# Reading a nanobody interface on a YafO family toxin

The surface covered by this nanobody (VHH) was a largely hydrophobic stretch of strands and loops, bordered by helices, on a Pseudomonas YafO family toxin from a type II toxin-antitoxin system. Every complex described here was modeled, and every binding outcome is a prediction drawn from those models.

Target sequence: MLPPYFGREAAYVRPQAAINAGLMHIHIAIPPTVFPEHRPQYDRTCPMGDPNGDAALVYTQGLYEEDRYSLIALLHPDAHARARRREIMDYLARVASRFRDKY

Starting nanobody: QVQLAESGGGLVQPGGSLRLSCSASGGTSSILLMGWYRQAPGKQRELVASIIMFPFPGTNYADSVKGRFTISRDNVEKRVYLEMNNLKPEDTAVYYCNALTLFGLYWGQGTQVTVSS

In silico complex, binder last:
Amino acid sequence: MLPPYFGREAAYVRPQAAINAGLMHIHIAIPPTVFPEHRPQYDRTCPMGDPNGDAALVYTQGLYEEDRYSLIALLHPDAHARARRREIMDYLARVASRFRDKY
Amino acid sequence: QVQLAESGGGLVQPGGSLRLSCSASGGTSSILLMGWYRQAPGKQRELVASIIMFPFPGTNYADSVKGRFTISRDNVEKRVYLEMNNLKPEDTAVYYCNALTLFGLYWGQGTQVTVSS
């Protein structure tokens, strides 16, 4: 079971390089922001308009070894806005691709 | 399983400077983000500054401290600093170190900063 400050897991759906590299993320609530305790993990997303409470842990799963994962970066503050910047996501995709070329 | 210890608080005159230090021990390789929070009497605990520990540094500051405070980290990833310059009476609070990890959220015991004539 993950700590209560971990939220929804999702694949990135843009840019194409992130899709091709299998970039995934999980939302993280940064204090004082908290996810309501009754909310299941799949429904936990960071509130809009609170960039200091908005973080995402970016990771990828191995291409050849499905039980192997790489933690790539923490996007913070304003993780949603950072994920819209092409230069950031292209860089993270390159890091993920290097891992997946091996695993 | 991470333990945090703050130091560097004290009494200082307005316009003065202090440097806070936070050392982390235990399972420190799991730390993603460290930060300083503060709580004044009768107020809620608020973010002061944070720094990304994994994998690349990145900093974030509350608007009220931008340009006056600087968060930094030891290259060895076991210690975080808050340099506080041009201190004001409004900065008086207990300052807490925080670590957000893969496995838990941890707080230090706090260190008092008092800015007074």

Numbering runs sequentially along each chain, without an antibody scheme. All substitutions were in the binder, and each step was made from, and compared with, the best design so far.

## Step 1: Leu105His

Leu105, in CDR3, lay against the target's Tyr5 and Pro31. Incorporating Leu105His was predicted to reduce affinity sharply, so leucine stayed. Histidine kept both contacts and added a hydrogen bond to the backbone of target Ala29, while binder Leu33 lost touch with target Ile30. The new bond probably could not repay the cost of placing a polar ring against nonpolar surface.

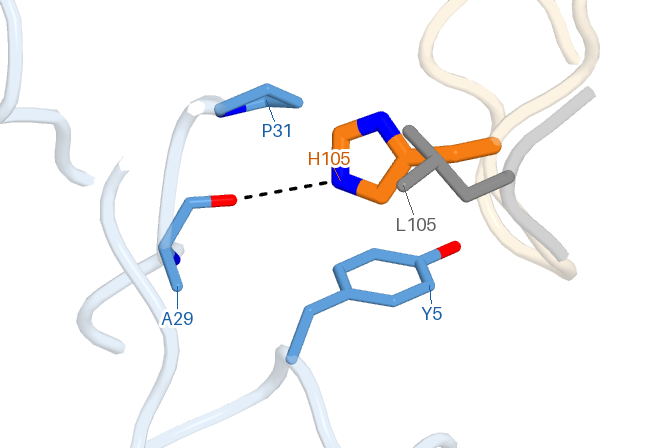
Leu105His is shown with the old side chain in gray, the new one in orange, and target Tyr5, Ala29 and Pro31 in blue. Dashes in these pictures mark polar contacts in a single prediction; the text goes by what most predictions agree on, which may be fewer bonds.

## Step 2: Phe54Val and Pro55Arg

In CDR2, Phe54 touched target Leu71, and Pro55 rested on Ile72 and Ala73. In the modeling, the pair appeared neutral for binding and was not kept. Val54 met target Leu74 instead. Arg55 retained proline's partners, hydrogen-bonded to the Ile72 backbone and reached Tyr91 and Val95, while binder Phe56 gained target Ile88. The extra contacts brought no net benefit.

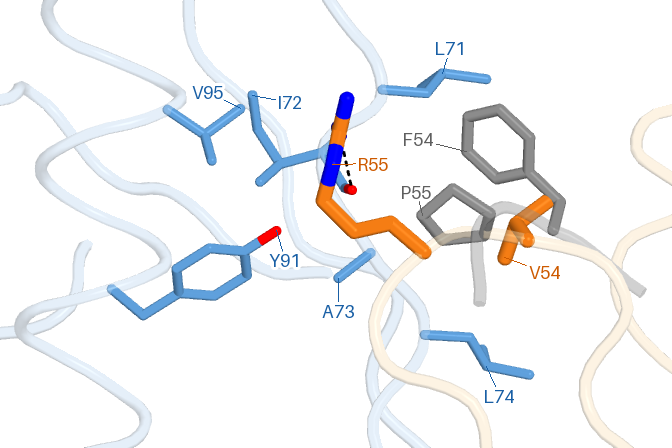
Phe54Val and Pro55Arg are shown with target Leu71, Ile72, Ala73, Leu74, Tyr91 and Val95.

## Step 3: Leu32Val and Leu102Ile

Leu32, in CDR1, contacted target Leu57, and Leu102, in CDR3, contacted target Leu71. Against the best design so far, predicted binding was far worse, and both leucines stayed. The variant could not be placed reliably on the target. Valine and isoleucine branch close to the backbone and may have fitted poorly, though either substitution could have been responsible.

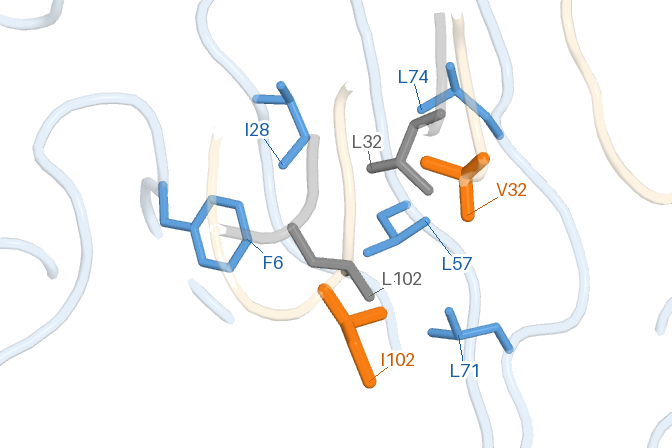
Leu32Val and Leu102Ile are shown with target Phe6, Ile28, Leu57, Leu71 and Leu74.

## Step 4: Ile52Phe and Leu102His

Ile52, in CDR2, sat against target Leu74 and His76, and Leu102 against Leu71. The predicted consequence was much weaker binding, and the pair was dropped. Again, no trustworthy binding arrangement emerged. Crowding by phenylalanine and the polarity of histidine beside a target leucine were both plausible causes.

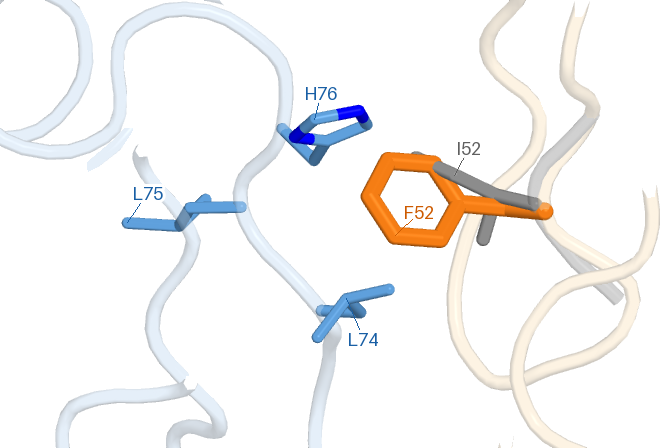
Ile52Phe is shown near target Leu74, Leu75 and His76, with the variant laid onto the earlier design's pose.

## Step 5: Pro55Gly

Pro55 lay on the target's strand residues Ile72 and Ala73. Incorporating Pro55Gly was predicted to boost affinity, giving a new best design. Glycine made no persistent contact itself, but neighboring Phe54 gained target Leu57. Proline restricts the backbone, whereas glycine permits unusual angles, so the loop may have settled more comfortably.

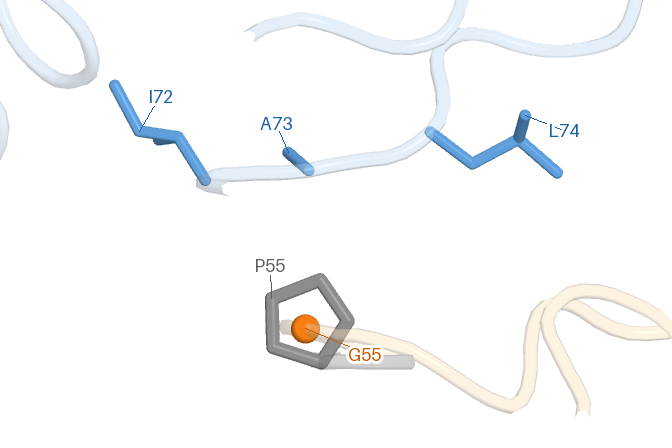
Pro55Gly is shown beside target Ile72, Ala73 and Leu74.

## Step 6: Phe54Ile and Phe103Val

Phe54 now touched target Leu57, Leu71, Ile72 and Ala73, while Phe103, in CDR3, only grazed Pro3 and Tyr5. The models suggested improved binding, and both substitutions were carried forward. Ile54 nestled against target Leu71 and Leu74, and Val103 remained peripheral. A compact aliphatic side chain may have suited those leucines better than a flat ring, but the credit could not be divided.

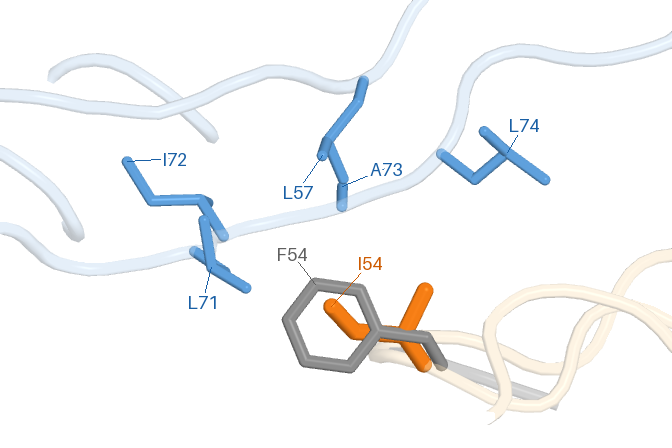
Phe54Ile is shown with target Leu57, Leu71, Ile72, Ala73 and Leu74.

## Step 7: Ser50Thr and Phe56Leu

In CDR2, Ser50 brushed target His76, and Phe56 leaned on the helix residue Tyr91. The comparison predicted better binding, so this variant became the best design so far. Thr50 hydrogen-bonded to His76, and Leu56 preserved the Tyr91 contact. Threonine's methyl group may have helped orient its hydroxyl, or leucine may have fitted the helix more easily.

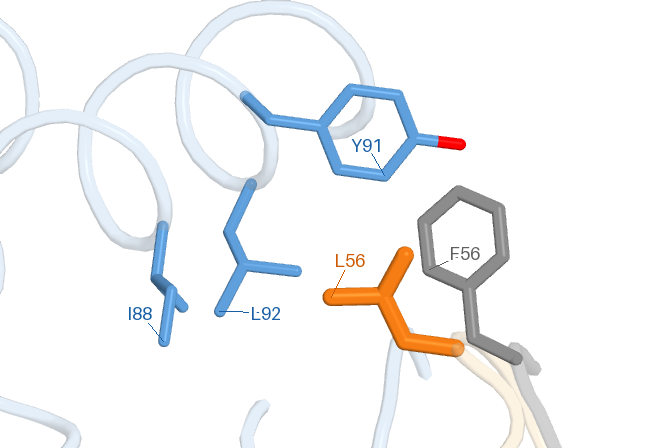
Phe56Leu is shown with target Ile88, Tyr91 and Leu92.

## Step 8: Ile52Met and Thr101Asn

Ile52 touched target Leu74 and His76, and the backbone of Thr101, in CDR3, hydrogen-bonded to Tyr5. Computed binding worsened greatly, and neither substitution was kept. Asn101 preserved the backbone bond, but Met52 touched only Leu74. Binder Leu33 and Thr50 lost their interactions with His76, and Leu100 lost target Ile28. The damage may have reflected loosening in several places at once.

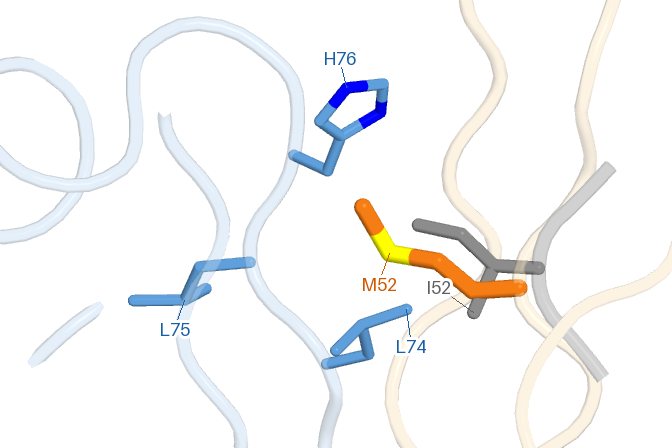
Ile52Met is shown with target Leu74, Leu75 and His76.

## Step 9: Ile52Arg

Ile52, with its contacts to target Leu74 and His76, was next replaced alone. Incorporating Ile52Arg was predicted to leave affinity about the same, so isoleucine stayed. Arginine lay against Leu74 and hydrogen-bonded to the His76 backbone, but came close to the positive charge of target Arg82. Binder Leu33 lost His76, and Thr50 traded its hydrogen bond for simple contact. Gains and losses probably canceled.

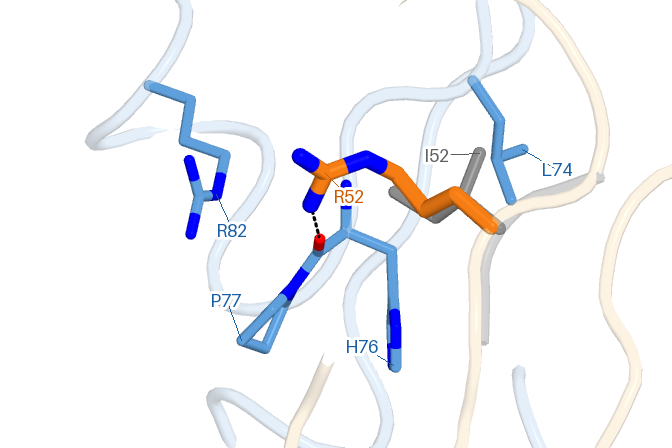
Ile52Arg is shown with target Leu74, His76, Pro77 and Arg82.

## Step 10: Leu33Val and Thr101Trp

Leu33, in CDR1, spanned target Ile30, Leu74 and His76, while Thr101 bonded to Tyr5 through its backbone. In the models, this pair appeared to compromise binding and was set aside. Trp101 kept the backbone bond, but the shorter Val33 missed His76, as did binder Ile52, and the Thr50 hydrogen bond disappeared. Binder Asn60, Leu100 and Leu102 gained target His76, Ile30 and Phe6, respectively. Leucine's reach may have mattered, although tryptophan could also have been at fault.

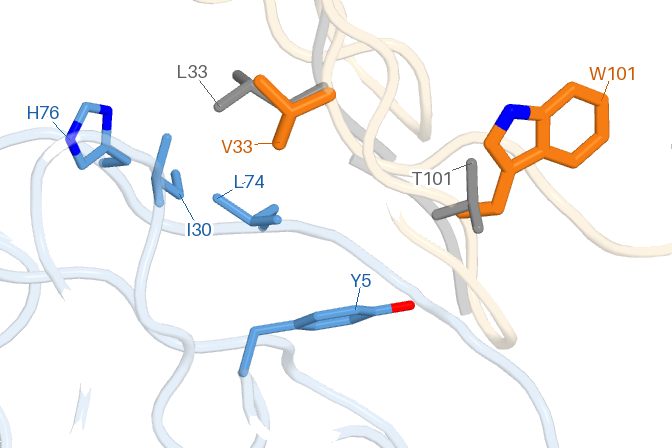
Leu33Val and Thr101Trp are shown with target Tyr5, Ile30, Leu74 and His76.

## Step 11: Gly55Trp and Leu102Val

Gly55 just skimmed target Ile72 and Ala73, and Leu102 rested on Leu71. Relative to the best design so far, predicted binding was far worse, and the pair was discarded. Trp55 reached target Ala73, Tyr91 and Leu92, but Val102 made only faint contacts. Binder Ile54 and Leu100 gained target Ile72 and Ile30, while Leu56 lost Tyr91, and Leu33 and Thr50 lost their His76 interactions. Tryptophan may have displaced its neighbor, and valine may have been too short.

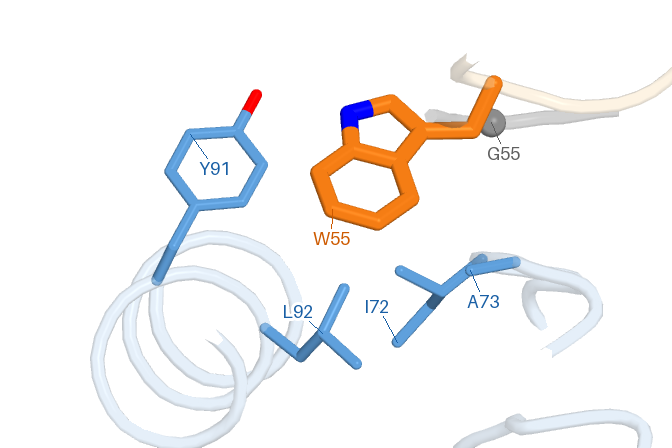
Gly55Trp is shown with target Ile72, Ala73, Tyr91 and Leu92.

## Step 12: Ile54Val and Thr59Lys

Ile54 contacted target Leu71 and Leu74, whereas Thr59, also in CDR2, had no lasting partner. The predicted result was weaker binding, so neither substitution was adopted. Val54 met Ala73 in place of the two leucines, and Lys59 scarcely reached target Pro77. Lost hydrophobic packing was a likely cause, though the lysine's effect was not isolated.

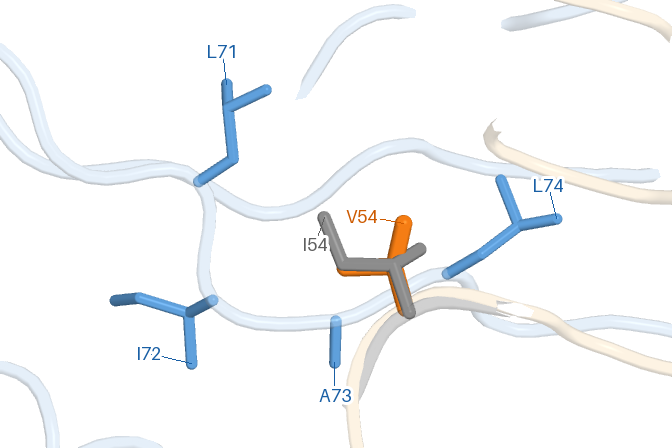
Ile54Val is shown with target Leu71, Ile72, Ala73 and Leu74.

## Step 13: Leu100Val and Val103Leu

In CDR3, Leu100 lay against target Tyr5 and Ile28, and Val103 grazed Pro3 and Tyr5. Incorporating both substitutions was predicted to make little difference, and they were not kept. Val100 held Tyr5 and exchanged Ile28 for Ile30, a chemically equivalent partner, while Leu103 stayed peripheral. Binder Leu33 lost His76, and the Thr50 hydrogen bond became simple contact. As in step 9, those two interactions seemed dispensable.

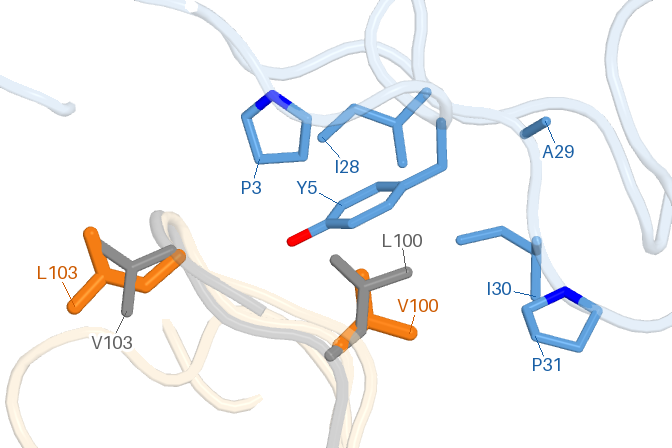
Leu100Val and Val103Leu are shown with target Pro3, Tyr5, Ile28, Ala29, Ile30 and Pro31.

## Step 14: Gly55Leu and Gly104Tyr

Gly55 lightly touched target Ile72 and Ala73, and the backbone of Gly104, in CDR3, hydrogen-bonded to Tyr5. Modeled binding appeared to suffer, so both glycines stayed. Tyr104 kept its bond. Leu55 met target Ala73 and Tyr91 and formed a backbone-to-backbone hydrogen bond with Leu74. Binder Leu56 and Leu100 gained target Leu92 and Ile30, but Ile54 lost Leu71, and Leu33 and Thr50 lost their His76 interactions. Replacing either glycine may have strained its loop.

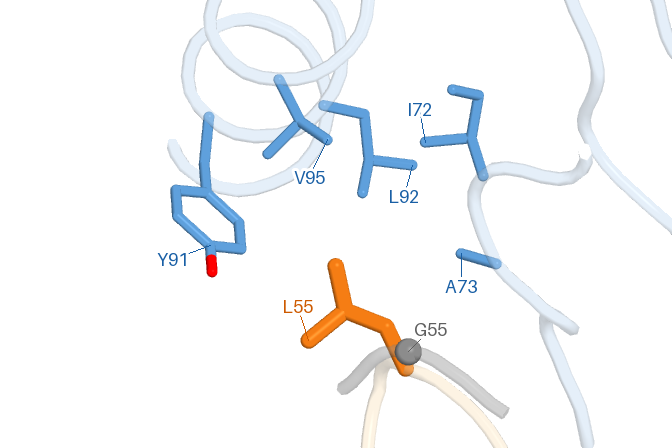
Gly55Leu is shown with target Ile72, Ala73, Tyr91, Leu92 and Val95.

## Step 15: Leu33Lys

Leu33 bridged target Ile30, Leu74 and His76. Set against the best design so far, Leu33Lys gave far worse predicted binding and was dropped. Lysine retained all three contacts and hydrogen-bonded to His76, while binder Thr50 lost its own bond to that residue. The likely cost was shielding a charge from water beside hydrophobic side chains, which a set of preserved contacts does not reveal.

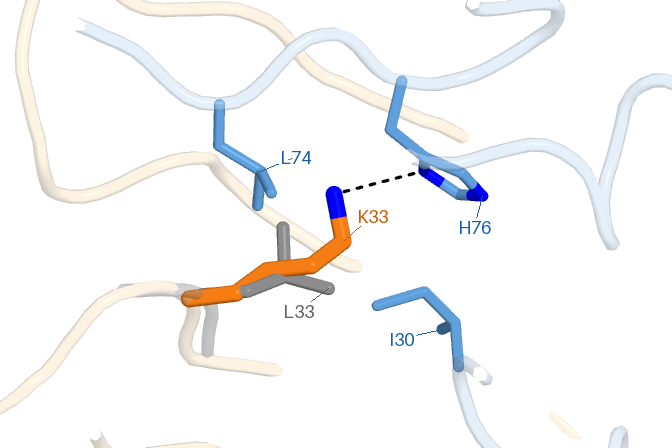
Leu33Lys is shown with target Ile30, Leu74 and His76.

## Step 16: Thr50Ser and Gly55Pro

Thr50 hydrogen-bonded to target His76, and Gly55 skimmed Ile72 and Ala73. Restoring both starting residues weakened computed binding, so the reversal was not kept. Ser50 only brushed His76, Pro55 made slight contact with Ile72, Ala73 and Leu74, and binder Ile54 lost target Leu71. This agreed with the preference for glycine in step 5, although serine may have contributed.

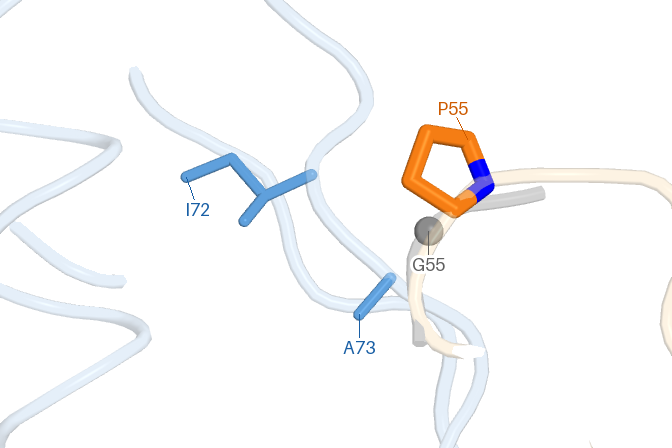
Gly55Pro is shown beside target Ile72 and Ala73.

## Step 17: Ile52Gln

Ile52 rested against target Leu74 and His76. Incorporating Ile52Gln was predicted to reduce affinity, and isoleucine stayed. Glutamine kept the Leu74 contact and hydrogen-bonded to the backbones of both residues. Binder Asn60 gained His76, while Leu33 and Thr50 lost their interactions with it. Arginine had been tolerated here, so polarity alone could not explain the result. Its longer hydrocarbon stem may have replaced isoleucine better than glutamine's did.

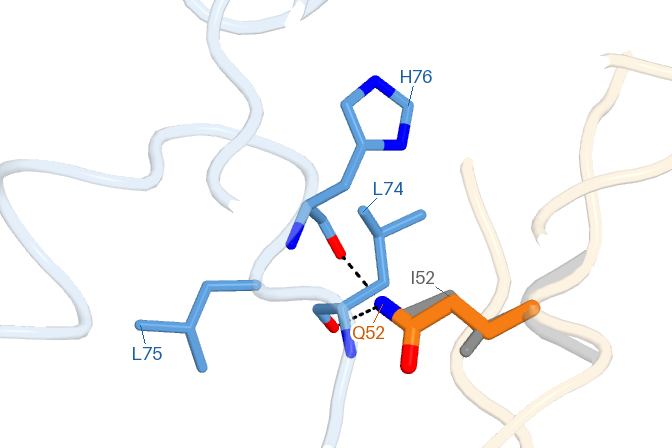
Ile52Gln is shown with target Leu74, Leu75 and His76.

## The best design and what the target wants

The best design overall came from step 7 and carried Ser50Thr, Phe54Ile, Pro55Gly, Phe56Leu and Phe103Val. It had a confidently modeled interface and far better predicted binding than the starting nanobody.

Final nanobody: QVQLAESGGGLVQPGGSLRLSCSASGGTSSILLMGWYRQAPGKQRELVATIIMIGLPGTNYADSVKGRFTISRDNVEKRVYLEMNNLKPEDTAVYYCNALTLVGLYWGQGTQVTVSS

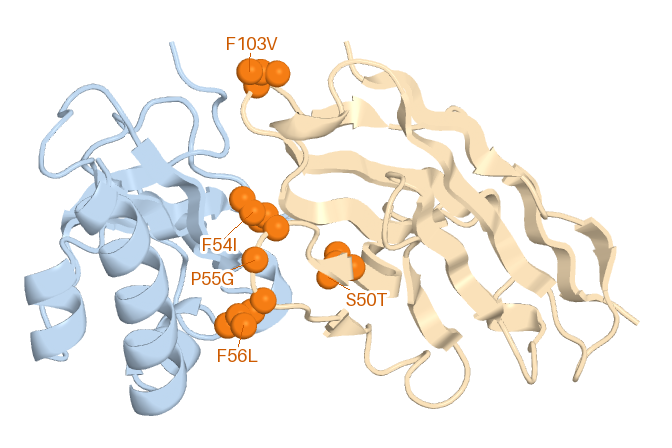
The whole final complex is shown with the target in pale blue, the binder in pale orange, and side chains that differ from the start as orange spheres.

The predictions favored aliphatic side chains over the target's hydrophobic strands. Binder Leu33, Ile52 and Ile54 surrounded target Leu74, while Ile54 and Leu102 covered Leu71, and Leu32 met Leu57. Every variant that replaced Leu102 fared far worse, though each carried a second substitution. Glycine was preferred at binder position 55, probably for its backbone freedom. Leu56 against target Tyr91 and Thr50 beside His76 were favored as a pair.

Around target Tyr5 and Pro31, the models favored nonpolar residues at binder positions 100 and 105, with backbone hydrogen bonds to Tyr5 from positions 101 and 104. Position 103 was peripheral. Framework residues, never varied, completed the interface: Tyr37 and Trp107 met target Pro31, and Asn60 hydrogen-bonded to Asn52 and touched Pro77.

The predictions argued most directly against lysine at binder position 33, histidine at 105 and glutamine at 52, and more tentatively against shortening Leu32, Leu33, Ile54 or Leu102. Each of those three polar residues made a new hydrogen bond yet lowered predicted affinity. On this surface, the models favored well-fitted hydrophobic side chains over simply adding contacts.